Design review of an antibody Fv against a DUF721 domain-containing protein

The target is a DUF721 domain-containing protein from Flavobacteriales.

Target sequence: MSKRNSNQTTLKEAIDRLLQAYKLKGKMQELDIVSSWEQIMGRTIAKRTKDLYIKDKVLVVKLDSSVLREELQMGKSKIIELINQHAGEEVVNEIILK

Starting heavy (HC) and light (LC) variable domains, each numbered sequentially: VH: QVHLQQSGAELMKPGASVKISCKATGYSFNSHYMEWVKQRPGHGLEWLGEINPALNIKHYNEKFKGKATFTTDTSSNTAYMQLSSLTSEDSAVYYCSRHYGKIPLQYWGQGTSVTVSS VL: DIVMTQATPSIPVTPGESVSISCRSNKSLLNKNGINELYWFLQRPGQSPRLLIFRASNRSSGVPDRFSGSGSGTAFTLRISRVEAADVGIYFCLQTLELPLTFGAGTKLELK

In silico complex, binder last:
Amino acid sequence: MSKRNSNQTTLKEAIDRLLQAYKLKGKMQELDIVSSWEQIMGRTIAKRTKDLYIKDKVLVVKLDSSVLREELQMGKSKIIELINQHAGEEVVNEIILK
Amino acid sequence: QVHLQQSGAELMKPGASVKISCKATGYSFNSHYMEWVKQRPGHGLEWLGEINPALNIKHYNEKFKGKATFTTDTSSNTAYMQLSSLTSEDSAVYYCSRHYGKIPLQYWGQGTSVTVSS
Amino acid sequence: DIVMTQATPSIPVTPGESVSISCRSNKSLLNKNGINELYWFLQRPGQSPRLLIFRASNRSSGVPDRFSGSGSGTAFTLRISRVEAADVGIYFCLQTLELPLTFGAGTKLELK
Repeated sequence: MSKRNSNQTTLKEAIDRLLQAYKLKGKMQELDIVSSWEQIMGRTIAKRTKDLYIKDKVLVVKLDSSVLREELQMGKSKIIELINQHAGEEVVNEIILK
Repeated sequence: QVHLQQSGAELMKPGASVKISCKATGYSFNSHYMEWVKQRPGHGLEWLGEINPALNIKHYNEKFKGKATFTTDTSSNTAYMQLSSLTSEDSAVYYCSRHYGKIPLQYWGQGTSVTVSS
Repeated sequence: DIVMTQATPSIPVTPGESVSISCRSNKSLLNKNGINELYWFLQRPGQSPRLLIFRASNRSSGVPDRFSGSGSGTAFTLRISRVEAADVGIYFCLQTLELPLTFGAGTKLELK
């Protein structure tokens, strides 16, 4: 006999697993970019970076040097390009330097 | 396999300039910064600074600011260091080196000997 | 600049002995995450330096387990048990807590 209620429950469970996997994939991409920041930007910039996170494709970078903020401001588009090339897809489309 | 191949030994006169090359293979050149290290007998090792080839951002050890200049040629995957106004204090072996993640100086070139005759 | 001191410039050793090499800094090398930014390198004659120990106590890939690092803050030790002839060379410590990166002057391990 067909288990229609069981099939509906299984479909809901499959959809929930897909959504959890998608959310996990997004979190893993953020962690990869954060962990690769020194490789991408260099030791000096990484040591001056006080906080780094991604929200809604916006990379937020907190720096303790106004000179470095100006330097990175001039290169925002290239930084976005490097990050997205590293990730293999568009994970960042804007940078906020604080 | 990461490999850093440096140019050959240089015999120089005081006051001249010299340019040392470091050709990189086995990795994406633009995705990693390069560091330079000086070694003099009796004076150990000294870190000269770093260059990010993709952004062309350079940071020097203050002691060597004005002495050393870092450049790259991304089309040939080669990093360069120029030493200006050479003196006997510049006689040393110079290394290029690359990090592995946050681990510094994991991969080393073979070194380039610079001898400044006095 | 952080000053790295290796007080012993040379240590004579007989193969099979154990040896300890000391390194001190004039400032704690603990970063904000509680990690010591201290590294050990070996340079054999005619060769480039080779990384042995990262972050005070972790062996680099391919380094035998008879090499071990210990210490924290301002005092660090590299221990080599059962020294072999191939262990001859100059051992350097390196700090990466602050720029510029600075090395100790080196400790030469040599056969008696």

All structures and binding effects here are computed estimates that experiments would have to confirm.

Round 1 makes HC I57T in CDR-H2, and with it the binder is predicted to hold the target much more firmly. The isoleucine packs against target I45, whereas the threonine rests on target E71. Nearby, HC H59 gains a hydrogen bond to E71, and HC E50 and LC L99 add packing on target T44 and K47, respectively. A smaller, polar side chain probably suits the acidic E71 better and lets its neighbors settle closer. This design becomes the running best.

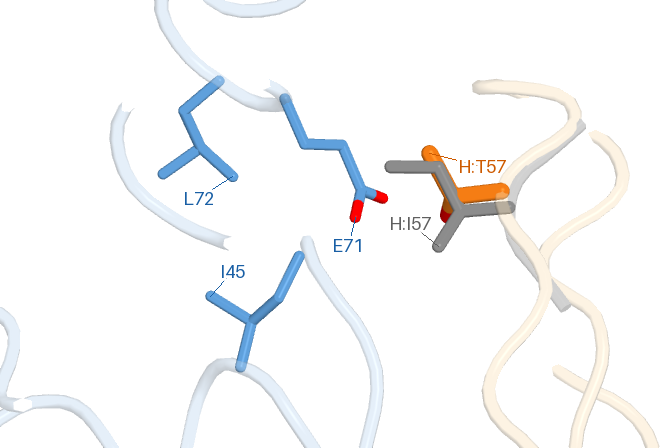
HC I57T with target I45, E71 and L72, showing the old side chain in gray, the new one in orange and target residues in blue. Each close-up shows one of several predicted models, with close polar atoms joined by dashes; the description keeps to bonds found in a majority of the models.

In round 2, with LC K32F applied, predicted binding is maintained. Neither the lysine nor the phenylalanine at this CDR-L1 position makes lasting contact with the target, which likely explains why trading a charge for an aromatic ring matters so little. The mutation is not kept.

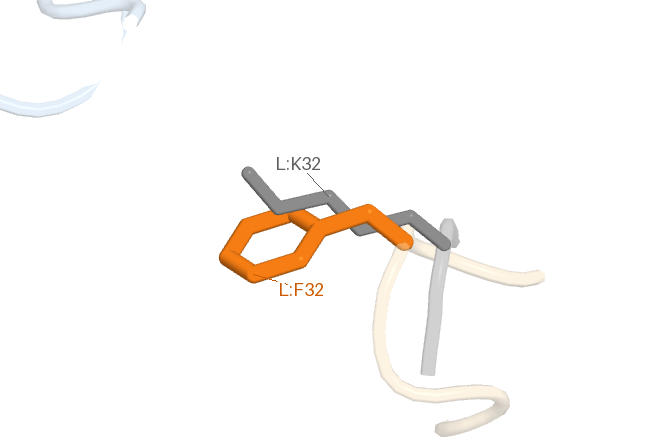
LC K32F, with no target residue near enough to be drawn.

Round 3 tries HC L55F, which, from what the model says, likely diminishes binding sharply. The leucine, in CDR-H2, sits against target M41, K78, I79 and L82, a largely hydrophobic patch on the target's helices. With phenylalanine, the model cannot place the binder reliably. Both side chains are nonpolar, so shape is the probable issue: a broad, rigid ring may not fit where a branched leucine does. L55 stays.

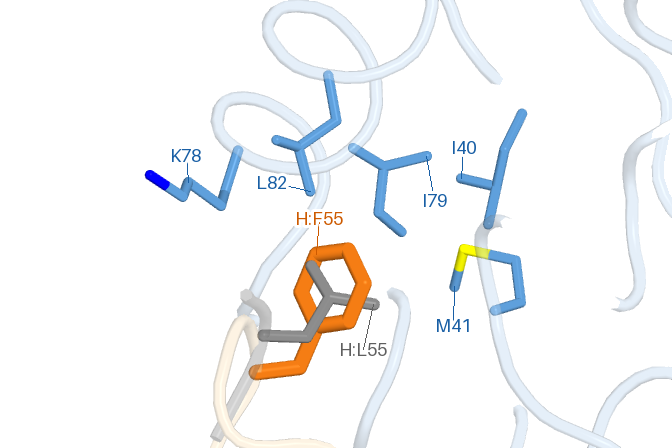
HC L55F with target I40, M41, K78, I79 and L82.

Round 4 combines HC S31I, H99Y and K102E, and predicted affinity is far down. At position 31 in CDR-H1, a faint contact with target Q39 disappears. In CDR-H3, position 99 goes from grazing target R43 to grazing Q39, and position 102 stays in light contact with target S35 while also brushing Q39. The clearer change is at HC Y33, which loses its hydrogen bond to target E38 and its packing on E38 and R43. A new salt bridge from LC E37 to target K47 apparently does not compensate. The loss cannot be assigned to one mutation, and the set is dropped.

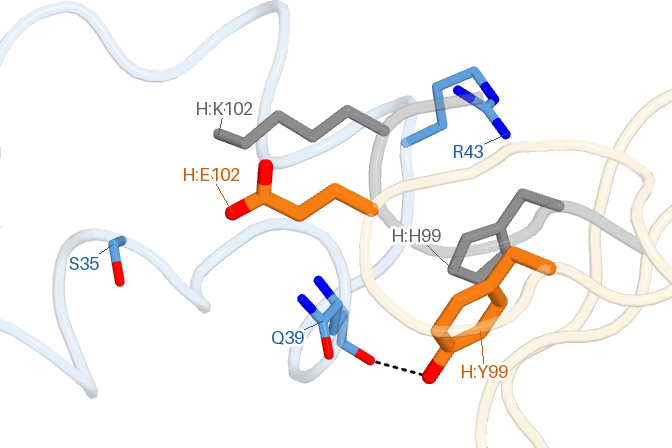
HC H99Y and K102E with target S35, Q39 and R43.

In round 5 the binder is modified through HC K102E alone, and its computed affinity holds steady. The lysine only skims target S35, and the glutamate has no persistent partner. Reversing a charge seems to cost little when the side chain is so loosely engaged, which suggests that K102E by itself did not cause the loss in round 4. The running best is unchanged.

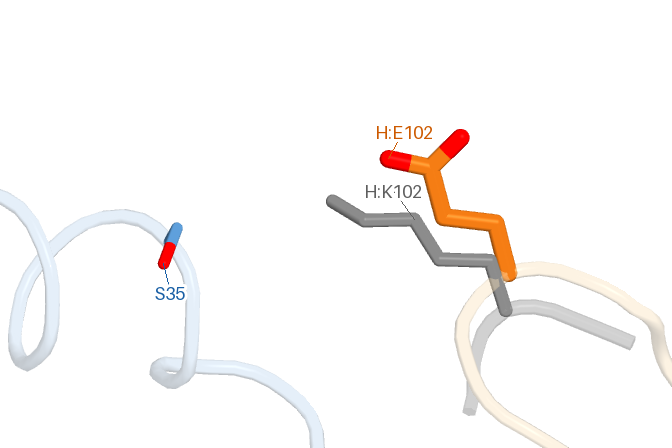
HC K102E with target S35.

Round 6 makes HC E50L, and the binder is expected to hold the target far less firmly. This CDR-H2 glutamate hydrogen-bonds to the backbone of target R43 and T44 and to the T44 side chain, and it packs on both residues. The leucine variant has no dependable modelled pose. A carboxylate is well suited to accepting bonds from backbone amides and a threonine hydroxyl, while leucine can accept none, so the mutation probably removes a central anchor. E50 stays.

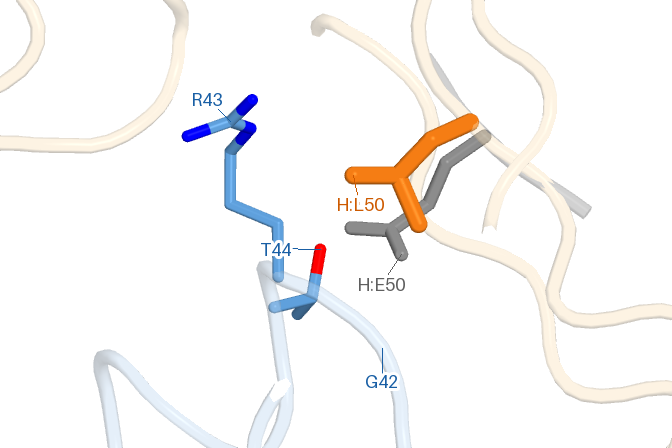
HC E50L, laid onto the earlier design's pose, with target G42, R43 and T44.

In round 7, with HC E35S, HC K102R and LC T96E applied, binding is presumably much reduced. Beforehand, HC E35 forms a salt bridge with target R43, HC K102 lightly touches target S35, and LC T96 in CDR-L3 makes a backbone hydrogen bond to target K47. Afterward, the binder's placement is too uncertain to read contacts from. A short, neutral serine cannot replace the salt bridge, making E35S a natural suspect, but the round does not isolate it. None is kept.

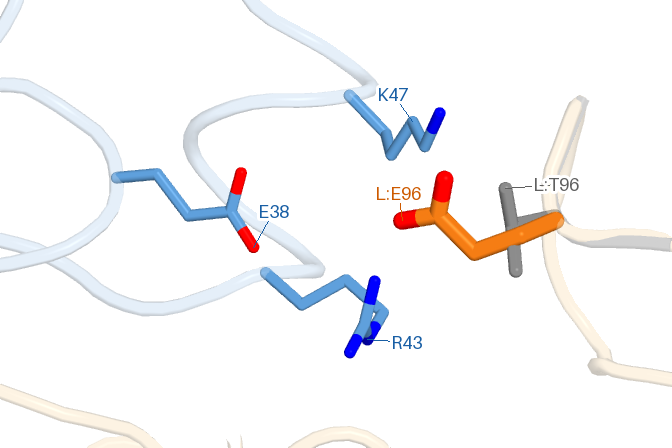
LC T96E, laid onto the earlier design's pose, with target E38, R43 and K47.

Round 8 brings together HC N52F, HC T57V and LC L97D, which the model says likely weaken binding greatly. In the running best, HC N52 hydrogen-bonds to the backbone of target I40 and M41, HC T57 lies against target E71, and LC L97 is at the edge of target K47. No trustworthy complex emerges for the variant. Phenylalanine cannot make the asparagine's bonds and valine lacks the threonine's hydroxyl, so either could contribute, as could the new LC charge. All are discarded.

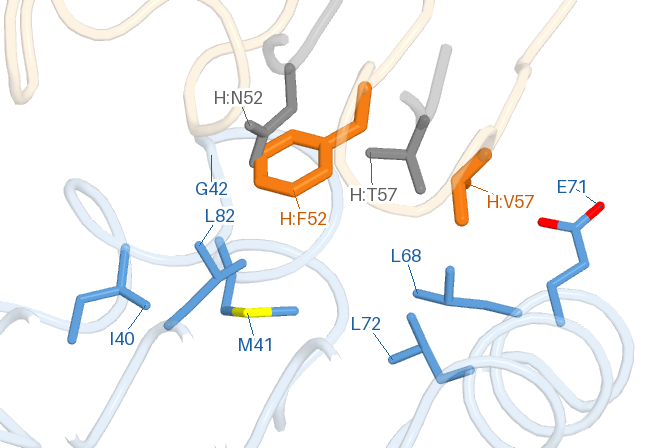
HC N52F and T57V with target I40, M41, G42, L68, E71, L72 and L82.

Round 9 tests HC Y33F in CDR-H1, and predicted affinity comes out flat. The tyrosine hydrogen-bonds to target E38 and R43 and packs on E38, G42 and R43. Phenylalanine gives up those bonds but packs on target Q39, G42 and R43, while HC E50 picks up contact with G42. The hydroxyl's bonds therefore seem dispensable, or at least replaceable by packing. The running best keeps Y33.

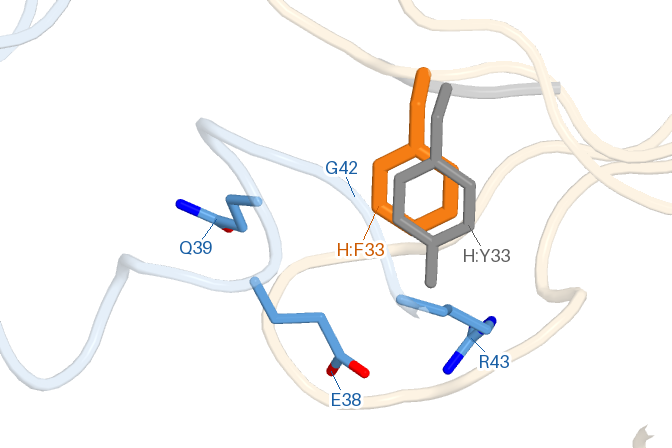
HC Y33F with target E38, Q39, G42 and R43.

In round 10 the binder is modified through HC N52H, HC G101A and LC L101M, and its predicted affinity rises. HC H52 keeps the hydrogen bond to the target I40 backbone, loses the one to M41, and now packs on target M41 and L82. Histidine offers a ring that can still hydrogen-bond, which may suit a site where backbone meets hydrophobic side chains. HC A101 just reaches target Q39, where glycine had no stable contact, and LC M101 packs on target R43 as the leucine did. HC Y33 also shifts from target E38 toward Q39. Credit belongs to the set, which is carried forward as the running best.

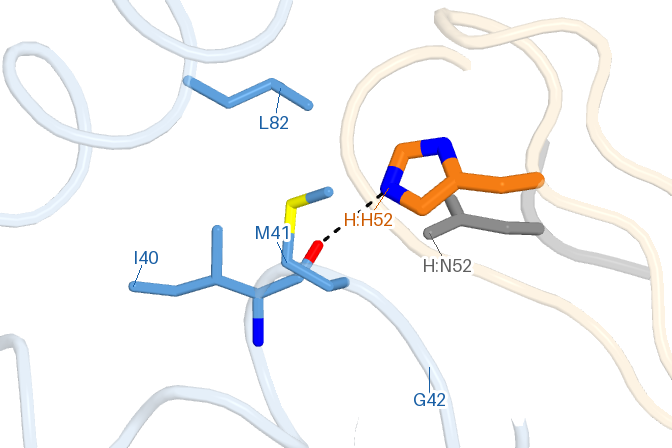
HC N52H with target I40, M41, G42 and L82.

Round 11 returns to HC K102E, and with it the binder is predicted to hold the target less firmly. In this background the lysine hydrogen-bonds to target S35 and packs against it. The glutamate instead lies on target S36 and Q39, with its negative charge close to that of E38. The lost bond and the repulsion plausibly explain why a mutation that was neutral in round 5 carries a cost once the position is engaged. K102 stays.

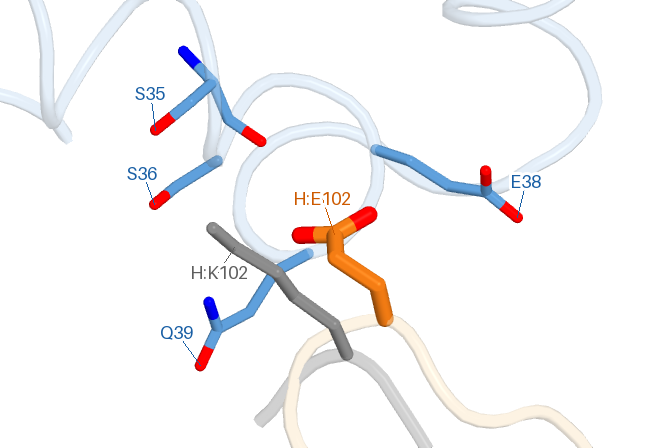
HC K102E with target S35, S36, E38 and Q39.

In round 12, with HC N30L, A54G and Y100D applied, predicted binding is greatly reduced. Of the original residues, only A54 has a steady contact, packing on target L82, and the variant cannot be positioned with confidence. Glycine removes that methyl group and may loosen CDR-H2, but the other mutations could also disturb loop shape without touching the target. The cause is unresolved, and the set is dropped.

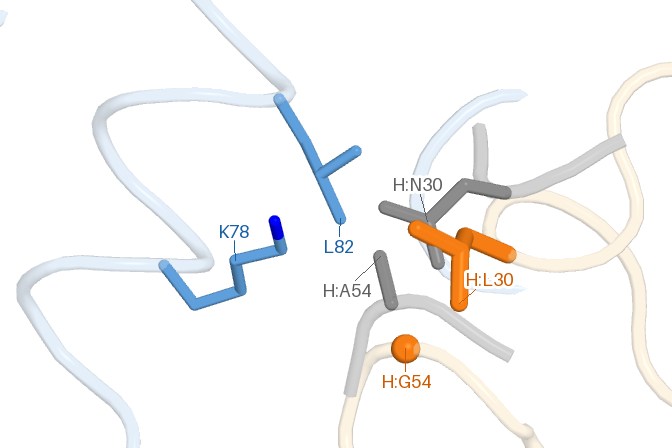
HC A54G and N30L with target K78 and L82.

Round 13 tries HC H99Y alone, and from what the model says it likely diminishes binding severely. The histidine packs on target Q39, while the tyrosine variant settles into no credible pose. The longer ring may be hard to accommodate at the base of CDR-H3, and this result makes H99Y a plausible contributor to the loss in round 4. H99 stays.

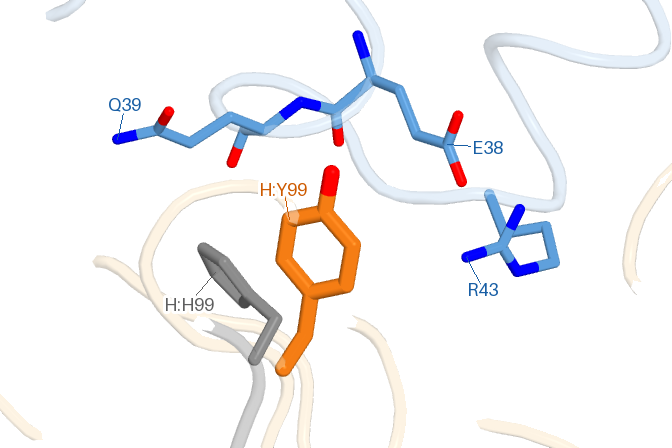
HC H99Y with target E38, Q39 and R43.

Round 14 makes HC Y33G, and predicted affinity is up. The tyrosine packs on target Q39 and G42, whereas the glycine has no regular contact. HC H99, however, leaves Q39 to hydrogen-bond with target E38 and pack on E38 and G42. Removing the ring seems to give the histidine room, and that apparently outweighs the lost packing, including HC E50 on G42 and HC H52 on target L82. Round 9 removed only the hydroxyl, so it would not have opened this space. This design becomes the running best.

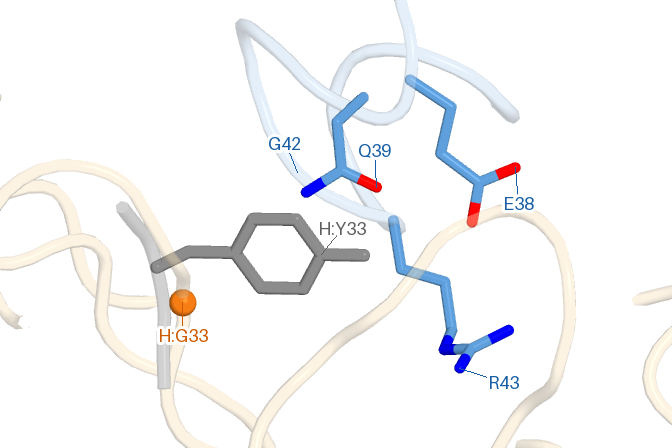
HC Y33G with target E38, Q39, G42 and R43.

In round 15 the binder is modified through HC S31I, and its computed affinity falls steeply. The serine only grazes target Q39, while the isoleucine packs on target L82. That hydrophobic pairing looks attractive, but HC H99 loses its hydrogen bond and packing with target E38, and HC H59 loses contact with target L68. The bulkier side chain may shift the binder away from more valuable contacts. S31 stays.

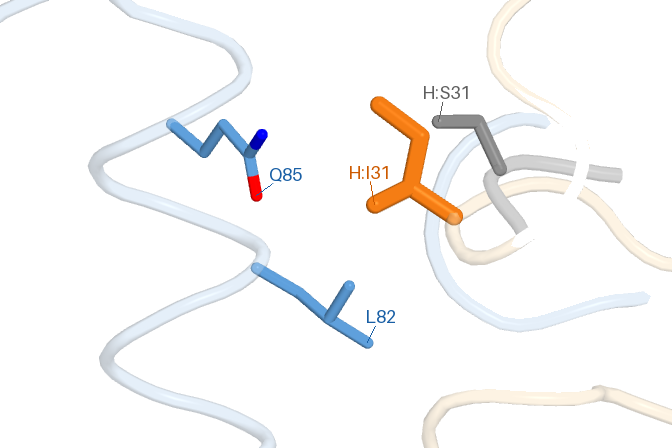
HC S31I with target L82 and Q85.

Round 16 combines HC G33F, A54G and T57V, and the binder is expected to hold the target far less firmly. The mutations put a ring where glycine made no contact, remove the methyl that meets target L82, and take the hydroxyl from the residue lying on target E71. The model finds no convincing binding arrangement. The ring might crowd HC H99, but phenylalanine was tolerated here in round 9, and the individual effects cannot be separated. None is kept.

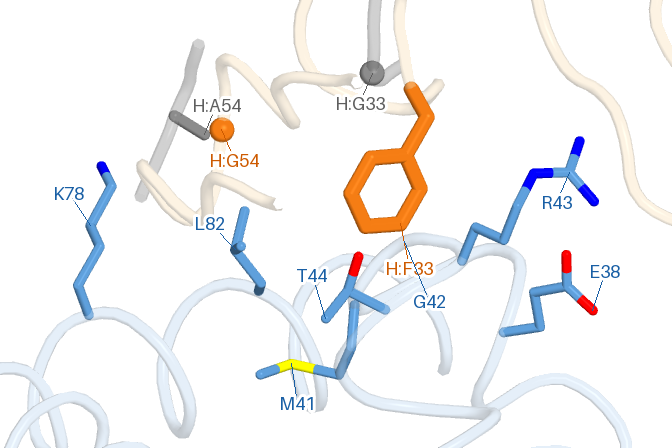
HC G33F and A54G, laid onto the earlier design's pose, with target E38, M41, G42, R43, T44, K78 and L82.

In round 17, with HC S31I, HC H99Y and LC N31D applied, binding is presumably reduced. HC I31 again reaches target L82, and LC position 31 stays clear of the target. HC Y99 packs on target E38 and Q39 but lacks the histidine's hydrogen bond to E38 and its packing on G42 and R43. HC A101 also loses its packing on E38 and Q39 and its backbone hydrogen bond to Q39. HC W47 gains packing on R43 and HC K102 a hydrogen bond to target S35, evidently not enough. The drop is milder than with either HC mutation alone, which the contacts do not clearly explain. The set is dropped.

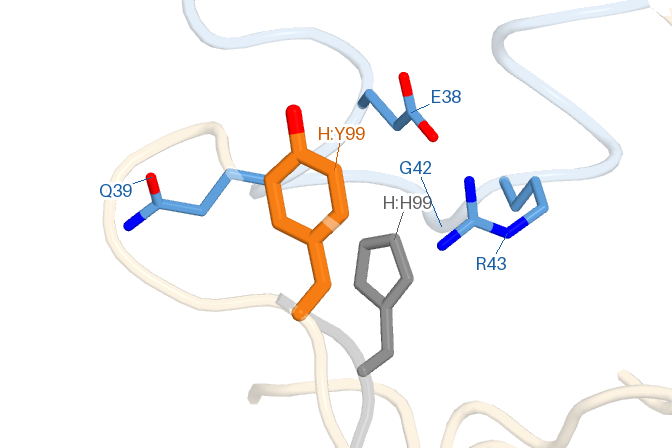
HC H99Y with target E38, Q39, G42 and R43.

Round 18 isolates HC T57V, which the model says likely diminishes binding greatly. The valine leaves target E71 and packs on I45, as the original isoleucine did. HC H59 loses its packing on target I45 and L68, and the salt bridge from HC E35 to target R43 breaks, despite new packing on target Q39, G42 and K78. Since valine is about the size of threonine, the hydroxyl rather than smaller size probably accounts for the gain in round 1, although no steady hydrogen bond from it to the target is seen. T57 stays.

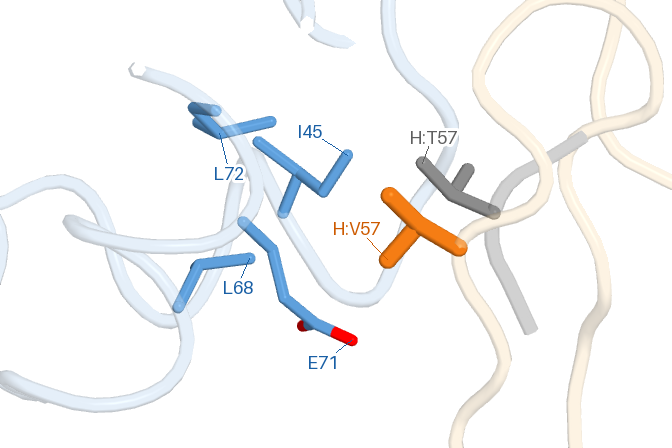
HC T57V with target I45, L68, E71 and L72.

The best design overall comes from round 14. It carries HC Y33G, N52H, I57T and G101A with LC L101M, has a confidently modelled interface, and is predicted to bind far better than the start.

Final sequences: VH: QVHLQQSGAELMKPGASVKISCKATGYSFNSHGMEWVKQRPGHGLEWLGEIHPALNTKHYNEKFKGKATFTTDTSSNTAYMQLSSLTSEDSAVYYCSRHYAKIPLQYWGQGTSVTVSS VL: DIVMTQATPSIPVTPGESVSISCRSNKSLLNKNGINELYWFLQRPGQSPRLLIFRASNRSSGVPDRFSGSGSGTAFTLRISRVEAADVGIYFCLQTLELPMTFGAGTKLELK

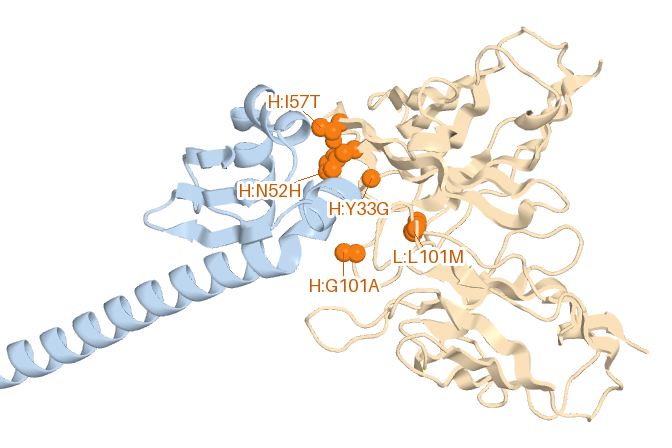
The final complex, with the target in pale blue, the binder in pale orange and side chains that differ from the start as orange spheres.

The predictions favor a binder that meets target R43 and T44 with acidic side chains: HC E50 for hydrogen bonds and HC E35 for the R43 salt bridge, though only E50 was tested alone. LC L99 and M101 add nonpolar packing on R43, and target K47 takes a salt bridge from LC E37 and backbone hydrogen bonds from LC T96 and L97. The hydrophobic patch of target M41, I79 and L82 appears to suit leucine at HC 55, with alanine at 54 and histidine at 52 alongside. Near target E71, the predictions favor threonine at HC 57 next to the hydrogen-bonding H59. Around target E38, Q39 and G42, they favor histidine at HC 99, given room by glycine at 33 and accompanied by alanine at 101.

They disfavor phenylalanine at HC 55, tyrosine at 99, isoleucine at 31, nonpolar replacements at 50 or 57, and an acid at 102 when it lies near target E38. Above all, they favor mutations that preserve the polar network, because an added hydrophobic contact can cost more elsewhere than it brings.